# Fitting a nanobody to a bacterial Immunity protein 63 domain-containing protein

A surface that mixes charged and oily side chains poses a chemical problem: a binder has to cover the nonpolar parts without stripping water from charges it cannot pair. The site on this bacterial Immunity protein 63 domain-containing protein was such a surface, with acidic, basic and hydrophobic residues spread over helices, loops and a strand.

Target sequence: MARKIDAPIEFLPAIGRSPYDAEPHVEIRNGELFYVVVERGKEIRRDKAVDLDDLLYLIFKTITFDMACRYLIRLGTDSTDQRSIIFSKQEELLGILNEEWKLLVQVEHAEV

The starting binder was a 112-residue nanobody (VHH): EVQLVESGGGLVQAGGSLRLSCVASGITVYFAVLAWYRQPPGNERDWVATISSSGTDYADSVKGRFTVSRDNAKNTLYLQMNSLEPEDTATYYCWDFKNGIWGQGTLVTVSS

Modelled complex:
């Protein structure tokens, strides 16, 4: 999946434990999936995923937003349309991975 | 409400150092994609550096001299500026990509 959008491998969260610094990771507990972020030994985010597809959506939504922001910077535009450009790029990137994920994030973007 | 408040600007001699701070409220700095921009007198805002959970990135003109960092416990973004040059004279702003919010800016003047 990351290769289809040229995402750096270091953007992927670790499995099973938090790295010592504040990297995202995945936990499996009692058959449930969690997207977890730990900072200096303190848990600052824990999202429960319904299934593997939902977990992957949460992961790639974060990655593609970051990629979209970096895309905007490389364009060098100072347009007032910055957020629209970011949203469109994120939607494009997610759509390459999964068309349903594109639709899901489009709904979130329309609510902003 | 999302607010970003920059501080730490001032007058410094060429070759000197300053550390800028951007205190955030209404967002969690760890989850945000944040950037430093600067606006030289009479010019447009230029991108300086970006930080997210995926890492940091810098404009070529500041690479090796500036370091962006964050303290999640204080919900604060920092810019450490070393080896300052007169061309670094500008008002420095922090920026939140998701909400499209600027801080008020902090003036840095580098004298020769």
């Amino acid at each position: 999946m990351a290769r289809k959008i040229d995402a750096p491998i270091e953007f992927l969260p670790a499995i099973g434990r938090s790295p010592y610094d504040a990297e995202p990771h995945v936990e499996i507990r009692n058959g449930e999936l969690f997207y977890v972020v730990v900072e200096r030994g303190k848990e600052i985010r824990r999202d429960k995923a319904v299934d593997l597809d939902d977990l992957l959506y949460l992961i790639f939504k974060t990655i593609t937003f970051d990629m979209a922001c970096r895309y905007l910077i490389r364009l060098g535009t100072d347009s007032t349309d910055q957020r629209s450009i970011i949203f469109s790029k994120q939607e494009e990137l997610l759509g390459i991975l999964n068309e349903e994920w594109k639709l899901l994030v489009q709904v979130e973007h329309a609510e902003v | 409400e999302v607010q970003l408040v920059e501080s730490g600007g001032g007058l410094v001699q060429a070759g000197g150092s300053l550390r800028l701070s951007c205190v955030a409220s209404g967002i969690t700095v760890y989850f945000a994609v944040l950037a430093w921009y600067r606006q030289p007198p009479g010019n447009e805002r230029d991108w300086v550096a970006t930080i997210s959970s995926s890492g940091t990135d810098y404009a070529d003109s500041v690479k090796g001299r500036f370091t962006v960092s964050r303290d999640n416990a204080k919900n604060t973004l920092y810019l450490q500026m070393n080896s300052l040059e007169p061309e670094d004279t500008a008002t420095y702003y922090c920026w939140d990509f998701k909400n499209g919010i600027w801080g008020q800016g902090t003036l840095v003047t580098v004298s020769s």

Residues are numbered sequentially along each chain, not by an antibody scheme. All structures here were computed rather than measured, so every effect on binding is a prediction. At each step, a script mutated the parent sequence, meaning the best design so far, and the variant was compared with it.

## 1. Y30W/S54E

With Y30W in CDR1 and S54E in CDR2, predicted affinity fell sharply. In the parent sequence, binder Y30 lay against target A22, V37 and I44 and hydrogen-bonded to the A22 backbone. Binder S54 touched target F11 and hydrogen-bonded to D66. The variant could not be placed reliably on the target. A glutamate beside D66 may have been repelled, but the bulkier tryptophan could also have contributed.

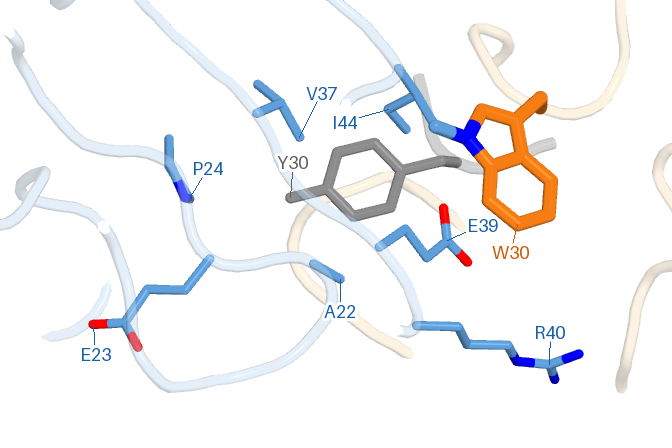
Y30W near target A22, V37 and I44, with the old side chain in gray, the new one in orange and target residues in blue. These views use one predicted model apiece and draw its polar contacts as dashes; a bond that most other predictions lack is treated as absent in the text.

## 2. G55N/N99R

Pairing G55N in CDR2 with N99R in CDR3 ranked far worse. Binder G55 had only grazed target R70, and binder N99 had only grazed R83, yet the variant had no dependable binding mode. Losing glycine can strain a tight turn, and arginine could have repelled R83. This step alone could not separate those possibilities.

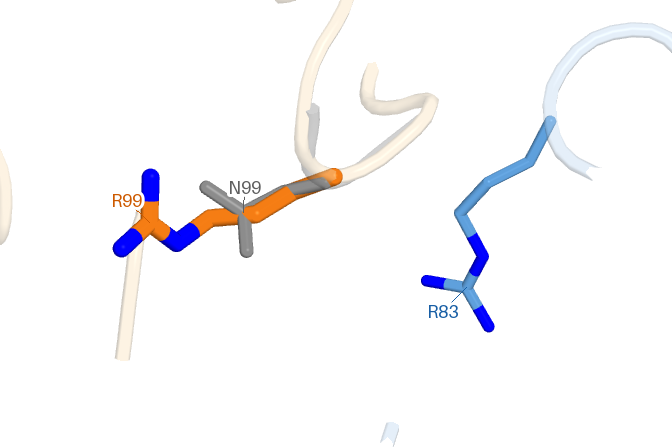
N99R beside target R83, with the variant laid onto the earlier design's pose.

## 3. S52V/N99T

S52V in CDR2, together with N99T in CDR3, was predicted to destabilize the complex severely. Binder S52 had hydrogen-bonded to target D66, which a valine side chain cannot do, while N99 had made only marginal contact with R83. The lost hydroxyl was a plausible cause, although the mutations came together and the model was too uncertain to show new contacts.

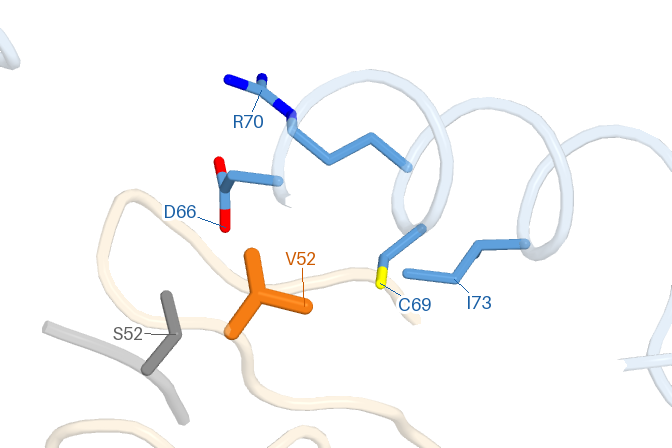
S52V near target D66, C69, R70 and I73.

## 4. N99R

On its own, N99R came out behind in the prediction. A neutral CDR3 residue at the fringe of target R83 became a positive one, and again no convincing pose emerged. Charge repulsion was a reasonable guess. The loss was smaller than in step 2, suggesting that G55N had added a cost there.

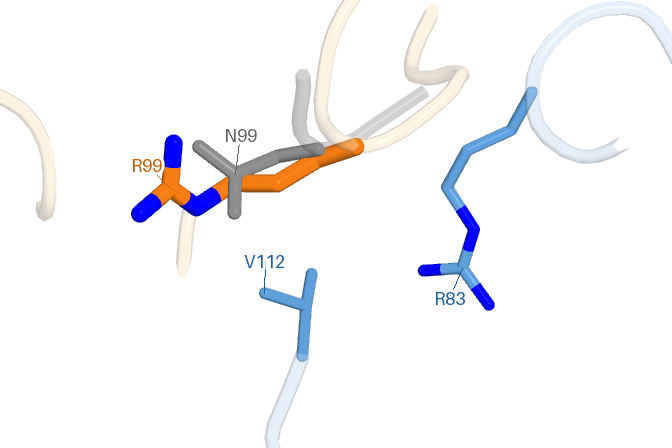
N99R with target R83 and V112.

## 5. F31L/G55E

Predicted affinity fell with F31L in CDR1 and G55E in CDR2. The ring of binder F31 had rested on target V37, I44 and R45, and leucine offered less surface. Glutamate at binder position 55 might have paired with nearby target R70, but the variant's placement was too uncertain to show this. Neither mutation could be singled out.

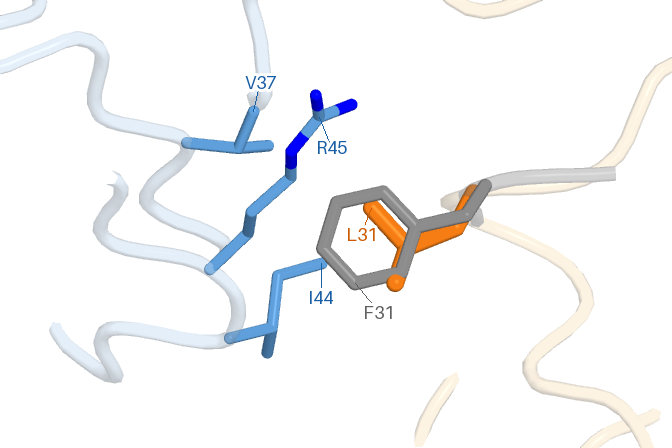
F31L near target V37, I44 and R45.

## 6. Y30R

The single CDR1 mutation Y30R ranked worse. Binder Y30 had packed against target A22, V37 and I44, and the arginine variant found no reliable pose. A long, charged side chain may have suited those nonpolar neighbors poorly, despite the glutamates nearby. The starting design was still the parent sequence.

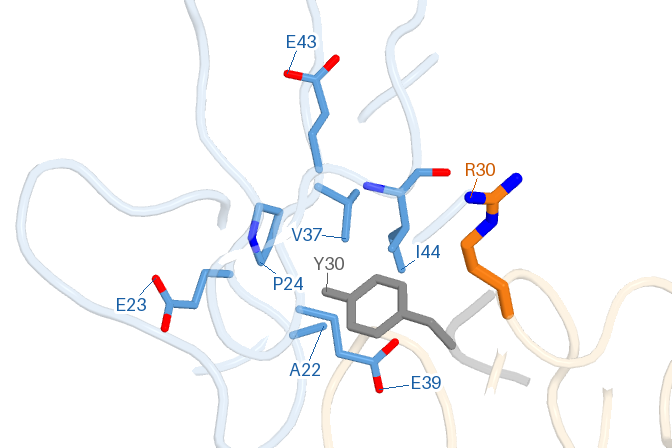
Y30R among target A22, E23, V37, E39 and I44.

## 7. Y30G/K98R

Y30G in CDR1 and K98R in CDR3 together came out ahead in the prediction, and both were carried forward. Binder G30 gave up the tyrosine's packing and hydrogen bond, leaving only a faint contact with target A22. Binder R98 leaned on target F65, as the lysine had. These contacts did not explain the gain, and neither mutation could claim it alone. They did show that this design could do without the tyrosine.

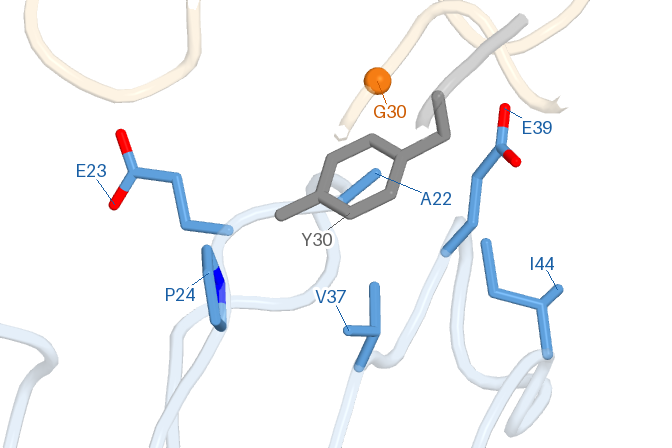
Y30G near target A22, V37 and I44.

## 8. T28D

T28D in CDR1 left predicted affinity essentially unchanged. Binder T28 had just brushed target I44, and the aspartate made no persistent contact. It probably remained in water, where a charge costs little and contributes little. The mutation was not kept.

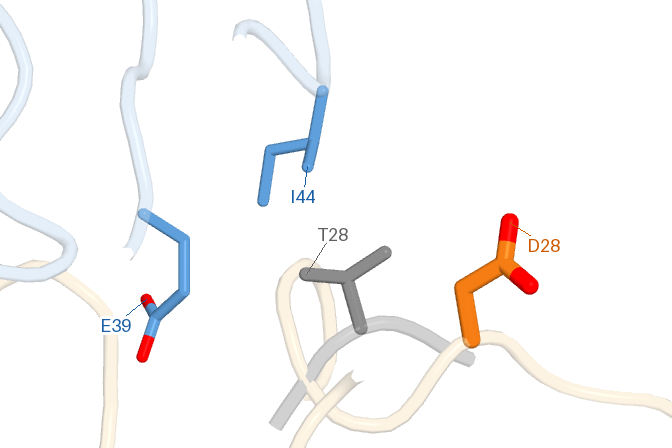
T28D with target E39 and I44.

## 9. T50V

In CDR2, T50V was predicted to stabilize the complex and joined the parent sequence. Both the old and new binder residues packed against I73 on a target helix. Valine has nearly the shape of threonine, with a methyl in place of the hydroxyl. The likely benefit was a better chemical match, since there was no longer a polar group to bury against isoleucine.

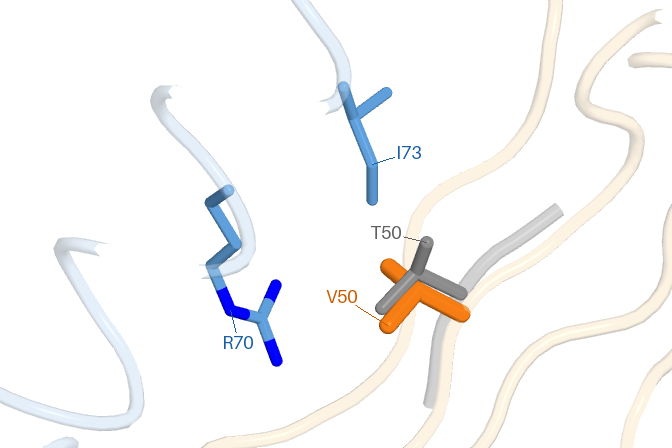
T50V beside target R70 and I73.

## 10. S52N/S54G

The CDR2 pair S52N/S54G came out far behind in the prediction. In the parent sequence, binder S52 now hydrogen-bonded to both target D66 and R70, while S54 bonded to D66 and touched F11. N52 kept only packing against D66, and G54 scarcely reached target E10 and F11. Binder V33 also lost contact with D66, and the G55 backbone lost its hydrogen bond to R70.

The pair thus dismantled a polar network. Asparagine can form hydrogen bonds but did not here, suggesting that reach and geometry mattered as well as polarity.

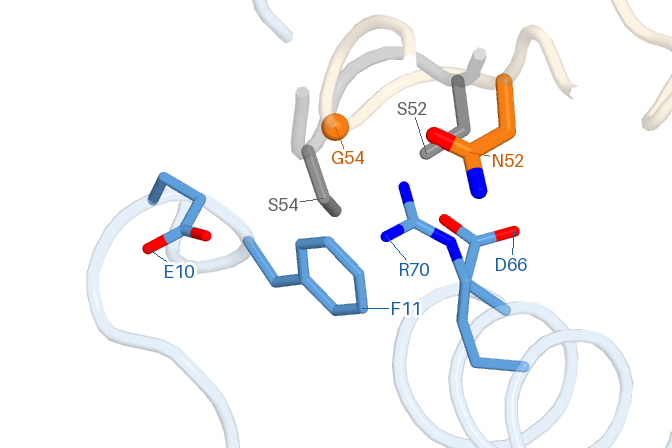
S52N and S54G near target E10, F11, D66 and R70.

## 11. V33F/N99P

Combining V33F in CDR1 with N99P in CDR3 made predicted affinity drop steeply. Binder V33 had packed against target F65, D66 and C69, whereas the larger F33 kept only the last two. Binder P99 remained at the edge of target R83. The ring may have been too bulky, or proline may have distorted CDR3; the modest contact changes did not settle which.

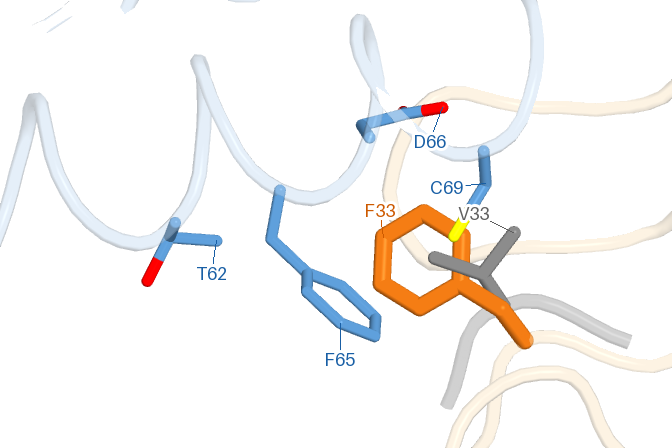
V33F near target T62, F65, D66 and C69.

## 12. F31M

With F31M in CDR1, the design ranked about level with the parent sequence, which was retained. Methionine lay against target I44 and R45, just as binder F31 did at this stage. A flexible nonpolar chain apparently served as well as a ring.

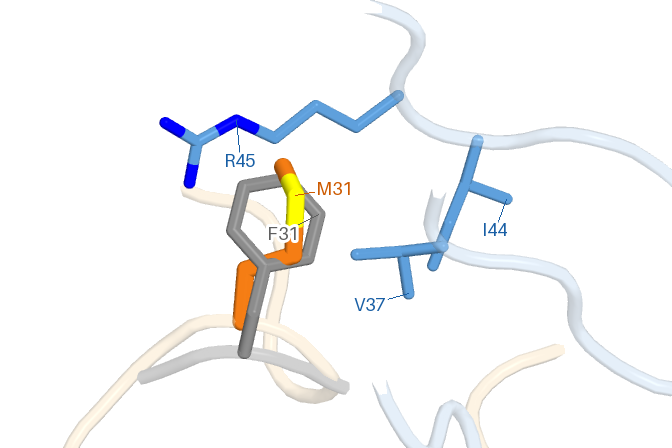
F31M near target V37, I44 and R45.

## 13. V33I/S53F

Predicted affinity rose with V33I in CDR1 and S53F in CDR2, and the pair was carried forward. The nanobody also took up a different pose. Binder S53 had hardly touched target A22 and P24, but F53 packed against F11, T62, I63 and D66. Binder I33 kept target C69 while losing valine's contacts with F65 and D66.

Covering a largely nonpolar helical patch with an aromatic ring was an attractive explanation. However, two mutations and the pose changed together, so F53 could not take sole credit.

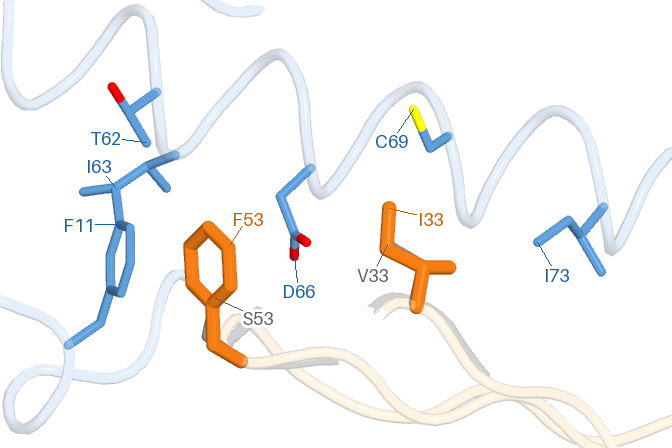
V33I and S53F near target F11, T62, I63, D66 and C69, with the old binder laid onto the new pose.

## 14. T28D

Applied to the new parent sequence, T28D made no clear difference to predicted affinity and was not adopted. Binder T28 now packed against target A22 and E39. Aspartate kept both and added R40, while binder F31 lost its contact with A22. With an acidic and a basic neighbor, the new charge may have gained about as much as it lost.

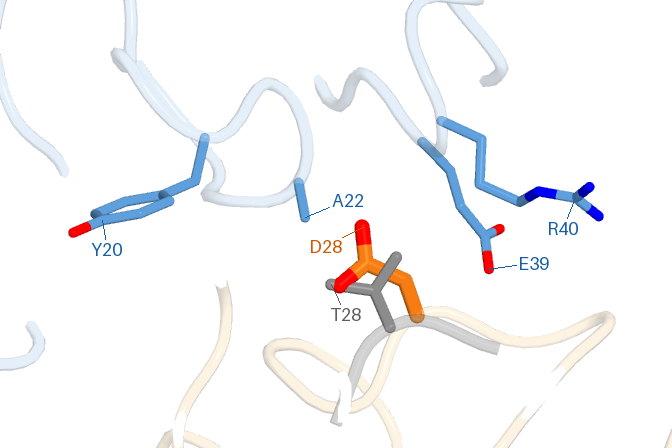
T28D among target Y20, A22, E39 and R40.

## 15. T28D/S54T

T28D in CDR1 plus S54T in CDR2 finished about even in the prediction, so the parent sequence stood. Binder D28 hydrogen-bonded to the backbone of target R40 but sat close to the like charge of E39. Binder T54 preserved serine's side-chain and backbone hydrogen bonds to target D66 and R70, and added packing against F11, I63 and M67. Since T28D alone had been neutral, threonine seemed an acceptable substitute, probably because it kept the hydroxyl. Its extra contacts brought no evident gain.

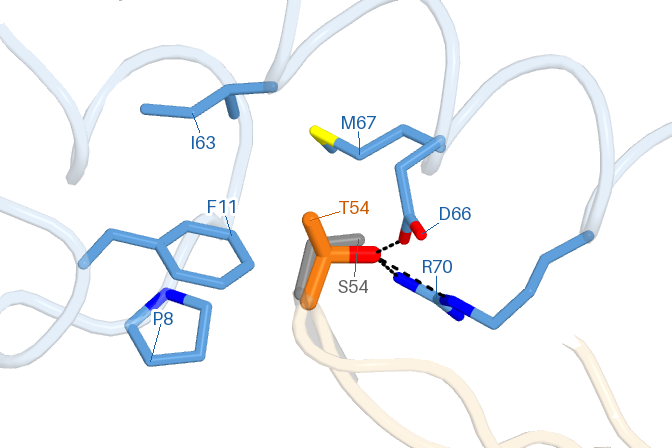
S54T near target F11, I63, D66, M67 and R70.

## 16. G30Y

Restoring the CDR1 tyrosine with G30Y ranked about the same, and the glycine stayed. Binder G30 had no lasting target contact in this pose, and Y30 rested against target E23 without recovering its original contacts. Position 30 appeared peripheral in this arrangement.

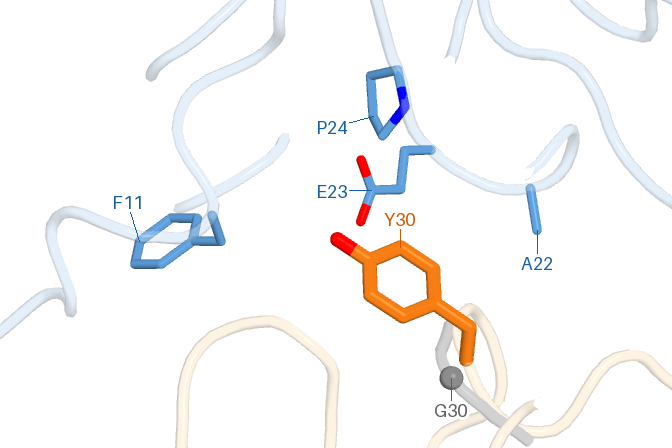
G30Y near target F11, A22, E23 and P24.

## What this target wants from a binder

The best design came from step 13 and carried Y30G/V33I/T50V/S53F/K98R. It ranked far better than the start, although its modeled interface was only moderately certain.

Final sequence: EVQLVESGGGLVQAGGSLRLSCVASGITVGFAILAWYRQPPGNERDWVAVISFSGTDYADSVKGRFTVSRDNAKNTLYLQMNSLEPEDTATYYCWDFRNGIWGQGTLVTVSS

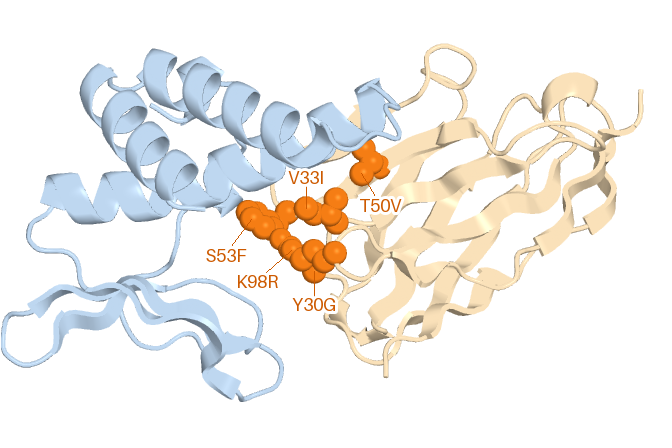
The whole final complex, with the target in pale blue, the binder in pale orange and side chains that differ from the start as orange spheres.

The predictions favored a polar center flanked by nonpolar packing, with CDR2 supplying much of both. Binder S52 and S54 hydrogen-bonded to target D66 and R70, while binder D57, never varied, formed salt bridges with R70 and R74. Small hydroxyl-bearing side chains suited positions 52 and 54, with threonine tolerated at 54.

On one side, an aromatic residue at binder position 53 covered target F11, T62 and I63. On the other, target C69, L72 and I73 were met by binder I33, V50 and the unvaried aromatics W47, W95 and F97. Valine's advantage over threonine at 50 was the one gain isolated to a single mutation. Toward the rim, binder T28 and F31 touched the target around A22, and substitutions at 28 and 30 changed little in the final pose.

The predictions argued against removing the hydroxyls at binder positions 52 and 54, replacing G55 or placing phenylalanine at 33, though all these warnings came from paired mutations. Arginine at 30 or 99 was unfavorable even alone in the starting design. Overall, the models favored keeping the hydrogen bonds to target D66 and R70 and matching the surrounding hydrophobic patches with nonpolar side chains that fit.